Student: The target is a STAS domain-containing protein from Succinimonas: MDITITENDTHTLMAVSGRIDAITSPDLDAKFNEYHENARKKAAKLPVVLDLSQAEYISSAGLRSVLKMAKTCNAEKNRLLICGIQPLVYEVFRISGFVSILTIVNTREDALAML

The starting antibody Fv is: VH: EVQLVQSGAEVKKPGASVKVSCKASGYNITDYLLYWVRQAPGQGLEWIGEINAEYGITNFNEKFKSRATLTVDTSTSTAYLELSSLRSEDTAVYYCARPSFDDYWGQGTLVTVSS VL: DIQMTQSPSSLSASVGDRVTITCKASQNINQHLAWFQQKPGKAPKGLIYSASYLASGVPSRFSGSGSGTDFTLTISSLQPEDFATYYCQQYYGGTVTFGQGTKVEIK

The predicted pose of the binder on its target:
């Protein structure tokens, strides 16, 4: 699993590739927490776009990590937009019931248009 | 082995409420999203809403949101749909369903609303 | 609300015919579309999920295609047991909407 964070003038892009499972979700948690702490120190509250277009698998542990990210963003009145979810990964989001409480859009371009 | 068994047919007067049960067996009811869907005589399928029992997340078709309540009793592995302020157009077969890869449907519960 | 429009509303076909049913969404739903078969007096049964993925135990004569707004269910060689009503269902963005249904009658 690879995680890249790119800060732009309008948003922070978190791009994830590979598998988000019980082994790798702690790394996702750590990357987000590091970003979040740095953003708080700078008082920079840019929207976060989580791009899952290269994430080919998500487990229940990975899904809990995404939910924690969403809760953290919501608590700071910051937006989290999730985009590019592959069909089989989307089914995991769907059967969990999380689709109704997350901001999920089709593409990165669609996410950026909402900013 | 997975089964969804629904309560029997109901006859109700306008303005009453109905509570339809859906007992799950062969799996842990908290592991999967459960849909409620209805079908009026000679008509198509209409989604009422959904529930994830693990997190208590519900989501509804706006048409039903003010009148429908979804609950799960995990100790009995039983889901419930309660629909209040019944009208004649609520006459339908009501289904519970576990969506996704291998869907499972209850046998349906006929609710008749007549004066 | 995302509207789902099926075409045709009904059709008659012979055993062995290729049958095509279409479903159009009022907005982009990516690939978040399922197809269901329902026989009279019975609960629906899932055929296709994620627009093109065949459900377990479903005969290979059934296939689905499409993304975005335009979707197709195809039965490559219609069998007598395929006499049923077919529904598409979108499940994008936390809402669920069924199409109106397509009744397939065997001549």
């Amino acid at each position: 699993m690879d995680i890249t964070i790119t800060e732009n003038d309008t948003h922070t892009l978190m791009a994830v590739s590979g598998r988000i499972d019980a082994i790798t979700s702690p790394d996702l948690d750590a990357k987000f927490n590091e970003y979040h702490e740095n953003a708080r120190k700078k008082a920079a509250k840019l929207p976060v776009v989580l791009d899952l277009s290269q994430a080919e698998y998500i487990s229940s542990a990975g899904l809990r990590s995404v939910l924690k990210m969403a809760k953290t963003c919501n608590a700071e009145k910051n937006r989290l937009l999730i985009c590019g979810i592959q069909p089989l990964v989307y089914e995991v989001f769907r059967i969990s019931g999380f689709v109704s409480i997350l901001t999920i859009v089709n593409t990165r371009e669609d996410a950026l248009a909402m900013l | 082995e997975v089964q969804l068994v629904q309560s029997g047919a109901e006859v109700k007067k306008p303005g009453a409420s109905v509570k339809v049960s859906c007992k799950a067996s062969g799996y842990n009811i908290t592991d999967y999203l459960l849909y409620w869907v209805r079908q009026a005589p000679g008509q198509g399928l209409e989604w009422i809403g959904e529930i994830n029992a693990e997190y208590g997340i519900t989501n509804f078709n706006e048409k039903f949101k003010s009148r429908a309540t979804l609950t799960v009793d995990t100790s009995t592995s039983t889901a419930y749909l309660e629909l209040s302020s019944l009208r004649s157009e609520d006459t339908a077969v009501y289904y519970c369903a576990r969506p996704s890869f291998d869907d499972y449907w209850g046998q349906g519960t006929l609710v008749t609303v007549s004066s | 609300d995302i509207q789902m429009t099926q075409s045709p509303s009904s059709l008659s076909a012979s055993v062995g015919d290729r049958v095509t049913i279409t479903c159009k969404a009022s907005q982009n739903i990516n690939q978040h579309l399922a197809w269901f078969q329902q026989k009279p007096g019975k609960a629906p049964k899932g055929l296709i999920y994620s627009a093109s993925y065949l459900a377990s135990g479903v005969p290979s004569r059934f296939s689905g295609s499409g993304s975005g707004t335009d979707f197709t269910l195809t039965i490559s060689s219609l069998q007598p047991e395929d006499f049923a009503t077919y529904y598409c269902q979108q499940y994008y963005g936390g809402t669920v909407t069924f199409g109106q249904g397509t009744k397939v009658e065997i001549k």

How does it sit?

Tutor: All structures and binding changes here come from a computational model of the interface, not from measurement. Numbering is sequential along each chain; H: and L: mark the heavy and light chains, and target residues have no prefix. The light chain lies against the helical stretch from P87 to R94 and reaches loop residue N106. The heavy chain covers R94 through I101.

Student: H:Y55 packs on F98, L:Y53 on L88, and the L:G93 backbone hydrogen-bonds to Y90. How does H:Y55->V/L:Y53->W/L:G93->A alter the predicted interaction?

Tutor: It is greatly diminished. No reliable pose emerges, and no single mutation can be blamed.

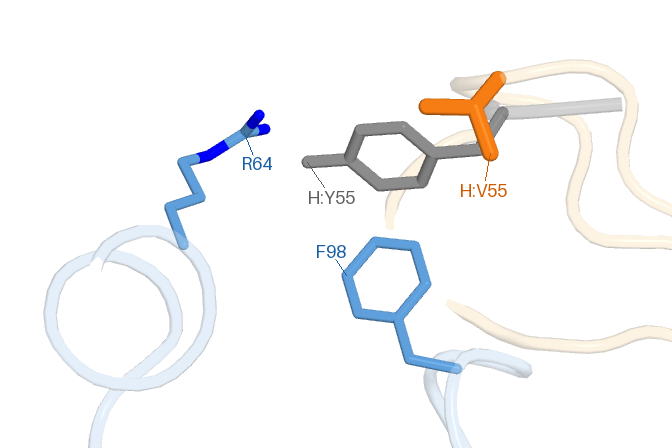
H:Y55->V near target R64 and F98, with the old side chain gray, the new one orange and target residues blue. In every panel, a dashed line is a polar contact in that particular model; the text goes by what most predictions agree on, which may be fewer bonds.

Student: Does L:G93->L alone, at that backbone contact with Y90, leave the target more firmly bound in the model?

Tutor: Yes, and it becomes the parent sequence. The backbone bond stays, leucine packs on I104, and L:N30 gains a hydrogen bond to N106. Leucine probably covers a hydrophobic surface that glycine cannot reach.

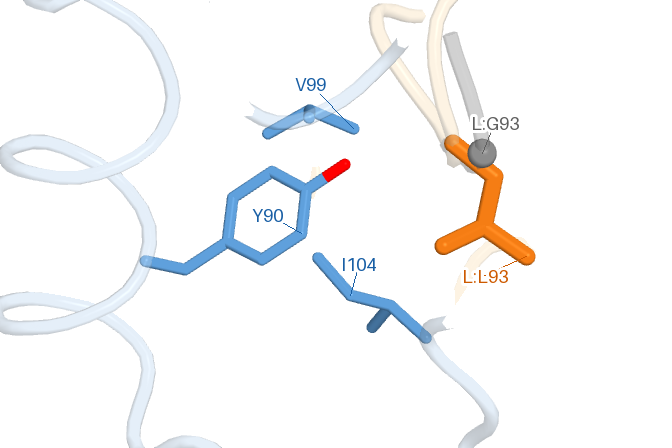
L:G93->L with target Y90, V99 and I104.

Student: L:S50 hydrogen-bonds to E91. Tighter or looser after L:S50->N?

Tutor: Much looser, by prediction, with no credible pose. Perhaps the larger amide cannot fit beside E91.

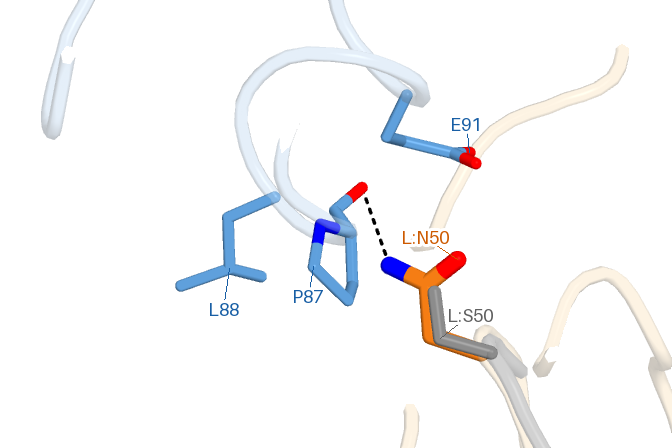
L:S50->N with target P87, L88 and E91.

Student: H:N52 bonds to the S96 backbone, L:Y91 contacts Y90, E91 and R94, and L:L93 contacts Y90 and I104. Would you keep H:N52->T/L:Y91->L/L:L93->M?

Tutor: Drop it; predicted binding suffers badly. The model finds no dependable pose, and the mutations' effects cannot be separated.

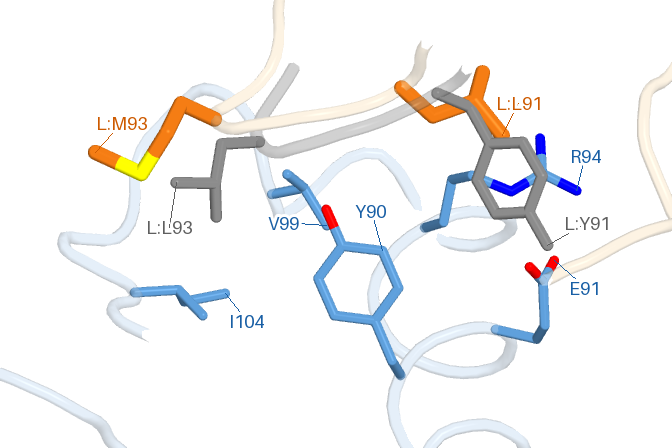
L:Y91->L/L:L93->M with target Y90, E91, R94 and I104.

Student: What does H:N52->Q alone do, at that bond to S96?

Tutor: The predicted interaction is enhanced, giving a new parent sequence. Glutamine keeps the bond and also packs on G97 and F98, likely thanks to its extra length. The gain comes despite L:S50 losing its hydrogen bond to E91.

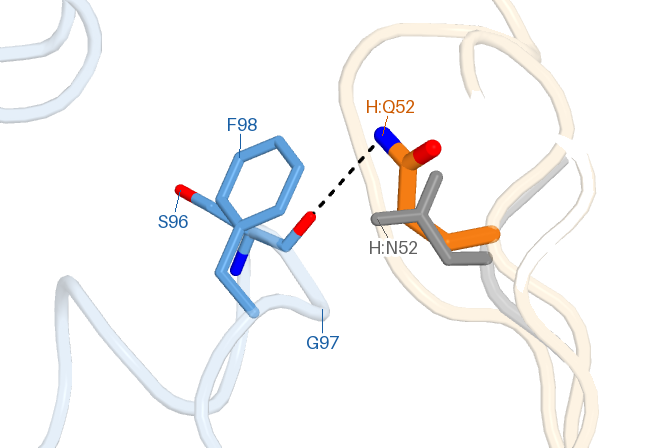
H:N52->Q with target S96, G97 and F98.

Student: L:Y91 packs on Y90, E91 and R94 and hydrogen-bonds to E91. Is the hold expected to be firmer with L:Y91->H?

Tutor: No, less firm. Histidine bonds to and packs on R94 but gives up Y90 and E91. Added heavy-chain packing on I95 apparently cannot compensate.

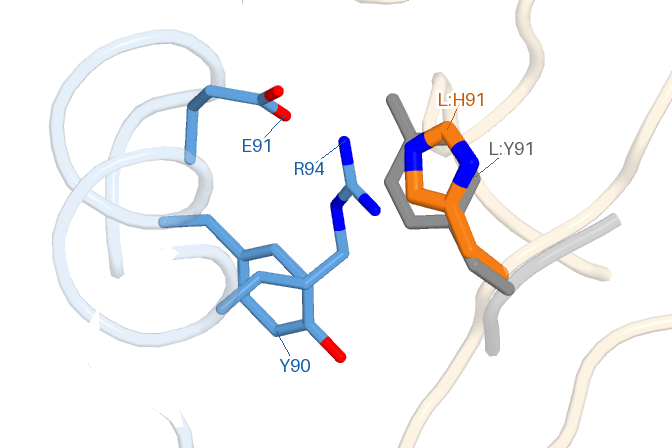
L:Y91->H with target Y90, E91 and R94.

Student: H:L33 makes a backbone-to-backbone hydrogen bond with I95 and packs on G97. Tighter or looser with H:L33->H?

Tutor: Far looser in the model. Histidine keeps those contacts, packs on I95 and even bonds to the R94 backbone, so the contacts don't explain the loss.

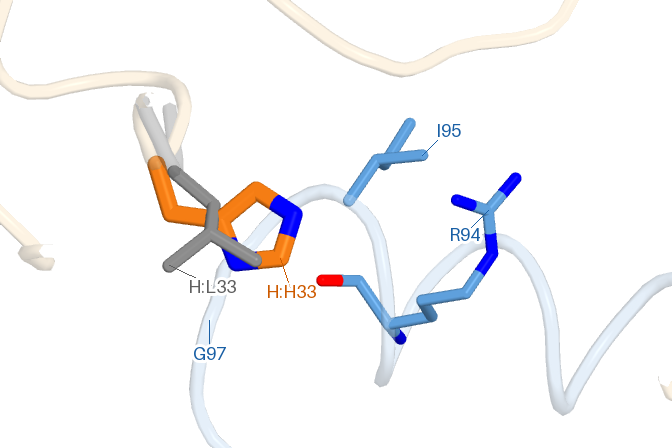
H:L33->H with target R94, I95 and G97.

Student: Back to L:Y91, against Y90, E91 and R94. Keep or drop L:Y91->E?

Tutor: Drop it; computed binding falls steeply. Glutamate forms a salt bridge with R94 but sits close to the similarly charged E91. Repulsion probably adds to the cost of losing the ring, and H:F101 also loses packing on I95.

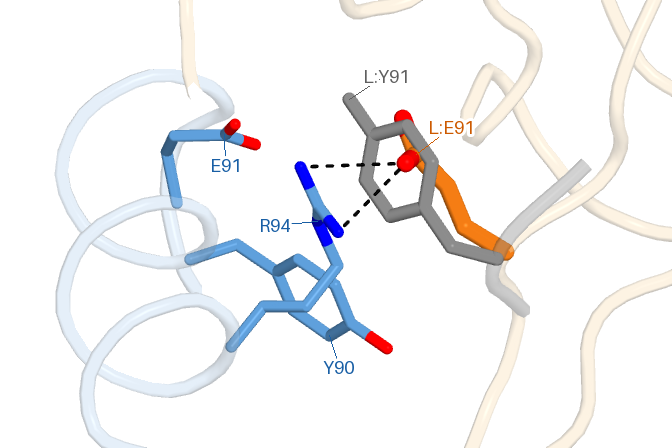
L:Y91->E with target Y90, E91 and R94.

Student: H:L33 meets I95 and G97, H:S100 grazes R94 and I95, and L:N30 bonds to N106. What is the effect of H:L33->F/H:S100->N/L:N30->S?

Tutor: The modelled interaction is severely diminished, with no trustworthy pose. Any of the mutations could be responsible.

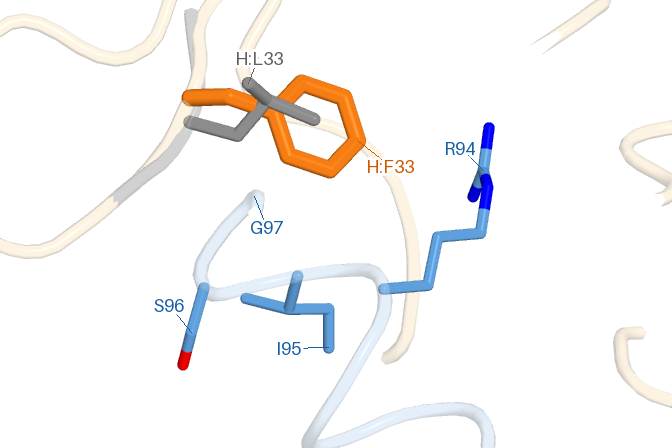
H:L33->F with target R94, I95, S96 and G97.

Student: Would L:Y91->Q hold the target more firmly than tyrosine does through Y90, E91 and R94?

Tutor: No, less firmly, the model suggests. Glutamine packs only on R94, and H:F101 again loses I95. Since this neutral replacement also suffers, tyrosine's broad ring and its bond to E91 seem to matter.

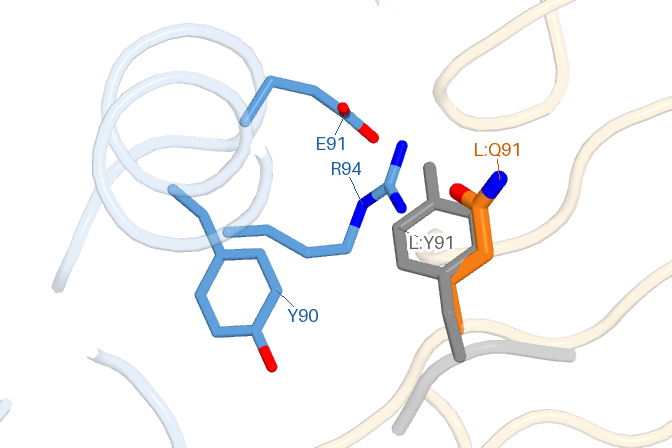
L:Y91->Q with target Y90, E91 and R94.

Student: Tighter or looser after H:L33->Y, where leucine meets I95 and G97?

Tutor: Much looser, as predicted, and no convincing pose forms. Histidine, phenylalanine and tyrosine variants all fare badly, suggesting that a ring crowds this close approach between backbones.

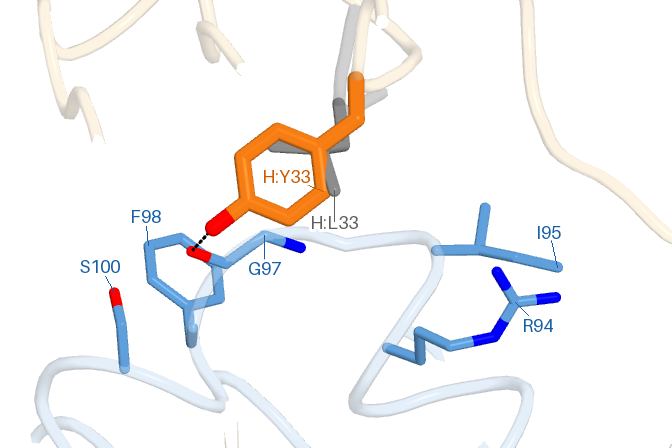
H:L33->Y with target R94, I95, G97 and F98.

Student: Besides H:L33 at I95 and G97, L:Y49 packs on E91 and L:Y92 brushes Y90 and N106. Would you keep H:L33->I/L:Y49->L/L:Y92->A?

Tutor: Drop it; predicted binding declines. Isoleucine retains leucine's contacts and packs on I95, L:L49 still meets E91, and L:A92 only skims Y90. The cause is not isolated.

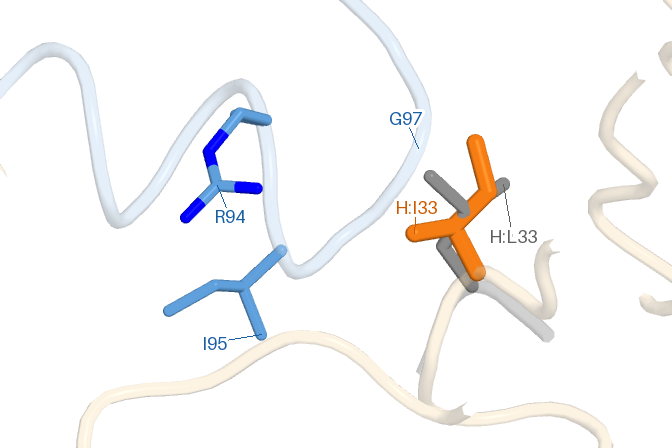
H:L33->I with target R94, I95 and G97.

Student: H:P99 only just reaches R94 and I95. How does H:P99->K alter the interaction?

Tutor: It is essentially unaltered in the model, so proline stays. Lysine packs on both residues and H:N59 packs on S100, but a positive charge near R94 may offset the benefit.

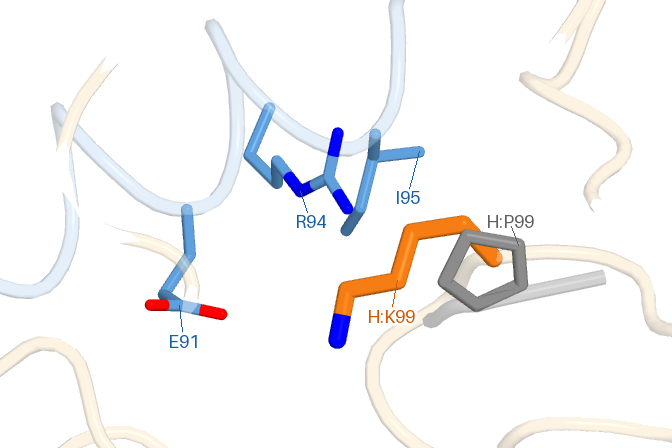
H:P99->K with target E91, R94 and I95.

Student: H:L33 contacts I95 and G97, L:Q31 packs on P87, and L:L93 contacts Y90 and I104. Is predicted binding firmer with H:L33->A/L:Q31->K/L:L93->Y?

Tutor: Yes, and this becomes the parent sequence. Alanine keeps the I95 backbone bond and lysine still packs on P87. Tyrosine keeps the Y90 backbone bond, spreads over Y90, I104, V105 and N106, and hydrogen-bonds to N106. H:N59 gains packing on S100 and L:Y92 on N106, while H:Q52 loses its S96 bond. Wider loop coverage and less crowding near I95 are plausible reasons, but no mutation earns the credit alone.

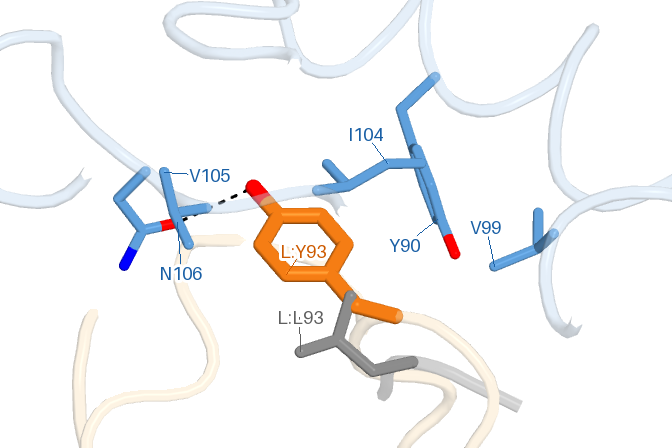
L:L93->Y with target Y90, I104, V105 and N106.

Student: Framework residue L:Y49 packs on E91. Tighter or looser with L:Y49->F?

Tutor: Neither, really, by prediction, so tyrosine stays. Phenylalanine also packs on E91, suggesting that the hydroxyl contributes little.

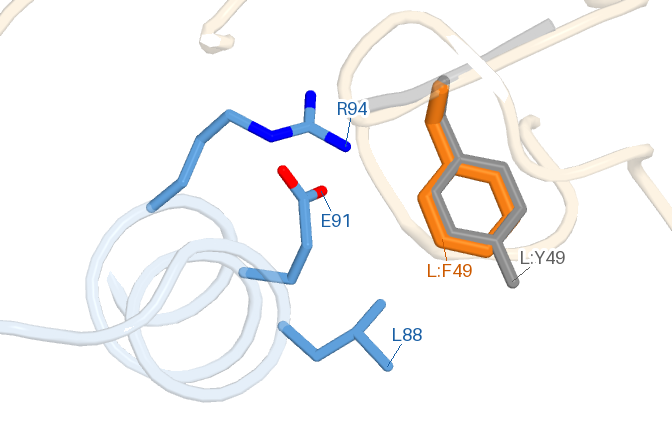
L:Y49->F with target L88, E91 and R94.

Student: L:K31 rests on P87. Keep or drop L:K31->I?

Tutor: Drop it; modelled binding suffers. Isoleucine still touches P87 and L:Y91 gains a backbone bond to Y90, but L:Y92 loses packing on N106. A branched hydrophobic side chain may suit this edge less than a flexible polar one.

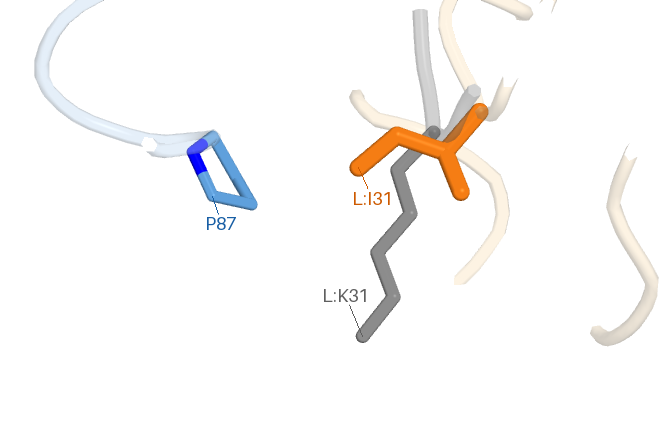
L:K31->I with target P87.

Student: H:T58 makes only glancing contact with S100. What does H:T58->V do?

Tutor: It leaves the predicted interaction about the same and is not carried forward. Valine has no lasting target contact, though H:Y55 gains a hydrogen bond to R64. The position seems peripheral.

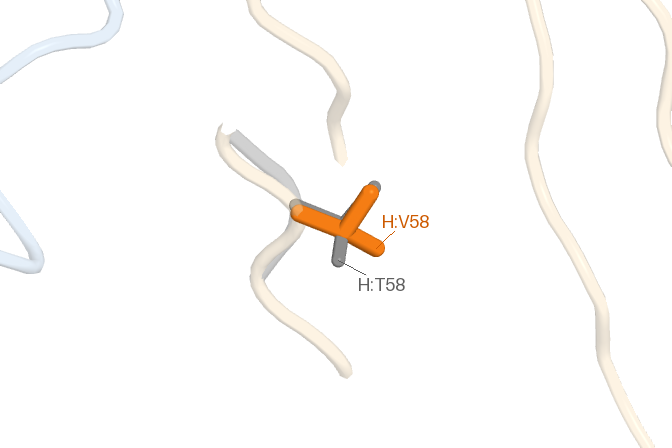
H:T58->V, with no target residue close enough to be drawn.

Student: L:G94 lightly touches Y90 and V99. Does L:G94->F give a firmer hold?

Tutor: No, the computed hold is far weaker. Phenylalanine merely grazes V99 and L102, and L:Y93 loses packing on N106, although L:Y91 gains a backbone bond to Y90. The loop may need glycine's flexibility to seat L:Y93.

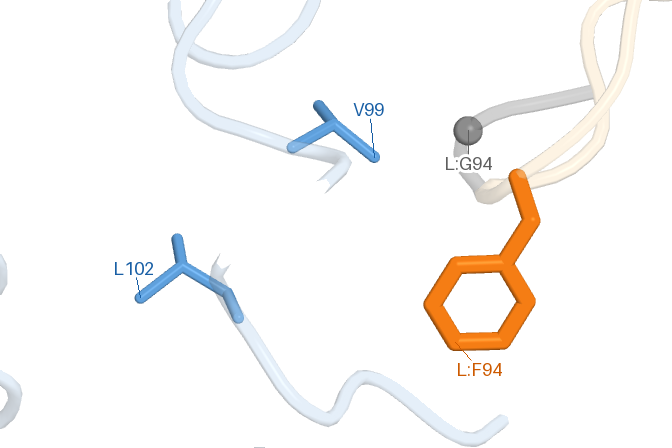
L:G94->F with target V99 and L102.

Student: Which design is best overall?

Tutor: The one carrying H:L33->A/H:N52->Q/L:Q31->K/L:G93->Y relative to the start. It has a confidently modelled interface and is predicted to bind far better.

Its sequence is: VH: EVQLVQSGAEVKKPGASVKVSCKASGYNITDYALYWVRQAPGQGLEWIGEIQAEYGITNFNEKFKSRATLTVDTSTSTAYLELSSLRSEDTAVYYCARPSFDDYWGQGTLVTVSS VL: DIQMTQSPSSLSASVGDRVTITCKASQNINKHLAWFQQKPGKAPKGLIYSASYLASGVPSRFSGSGSGTDFTLTISSLQPEDFATYYCQQYYYGTVTFGQGTKVEIK

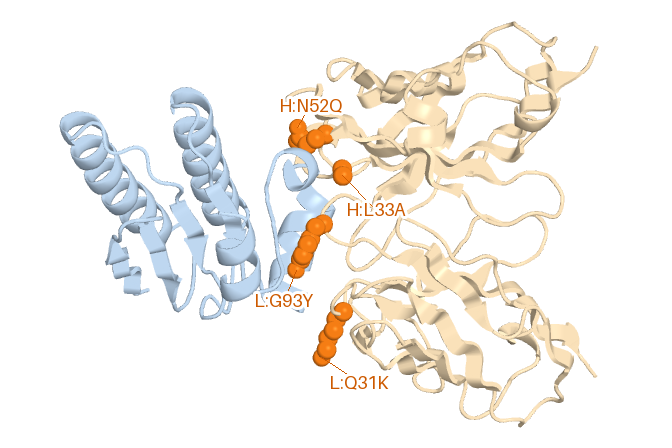
The final complex, with the target pale blue, the binder pale orange and side chains that differ from the start as orange spheres.

Student: What does this target want from a binder?

Tutor: The predictions favor tyrosine at L:91, spanning Y90, E91 and R94, and a large side chain at L:93 that reaches I104: leucine helps alone, and tyrosine extends to N106 in the best design. L:N30 and L:Y92 also hydrogen-bond to N106, while L:H32 packs on Y90 and L:Y53 on L88.

On the heavy chain, they favor glutamine at H:52 against G97 and F98, and a compact residue at H:33 that keeps the I95 backbone bond. H:Y55 and H:I57 cover hydrophobic F98, and H:E54 forms a salt bridge with R64, though none of these is tested alone.

The models favor keeping serine at L:50, glycine at L:94 and a flexible polar residue at L:31. They disfavor rings at H:33 and replacing L:Y91, especially with a negative charge beside E91.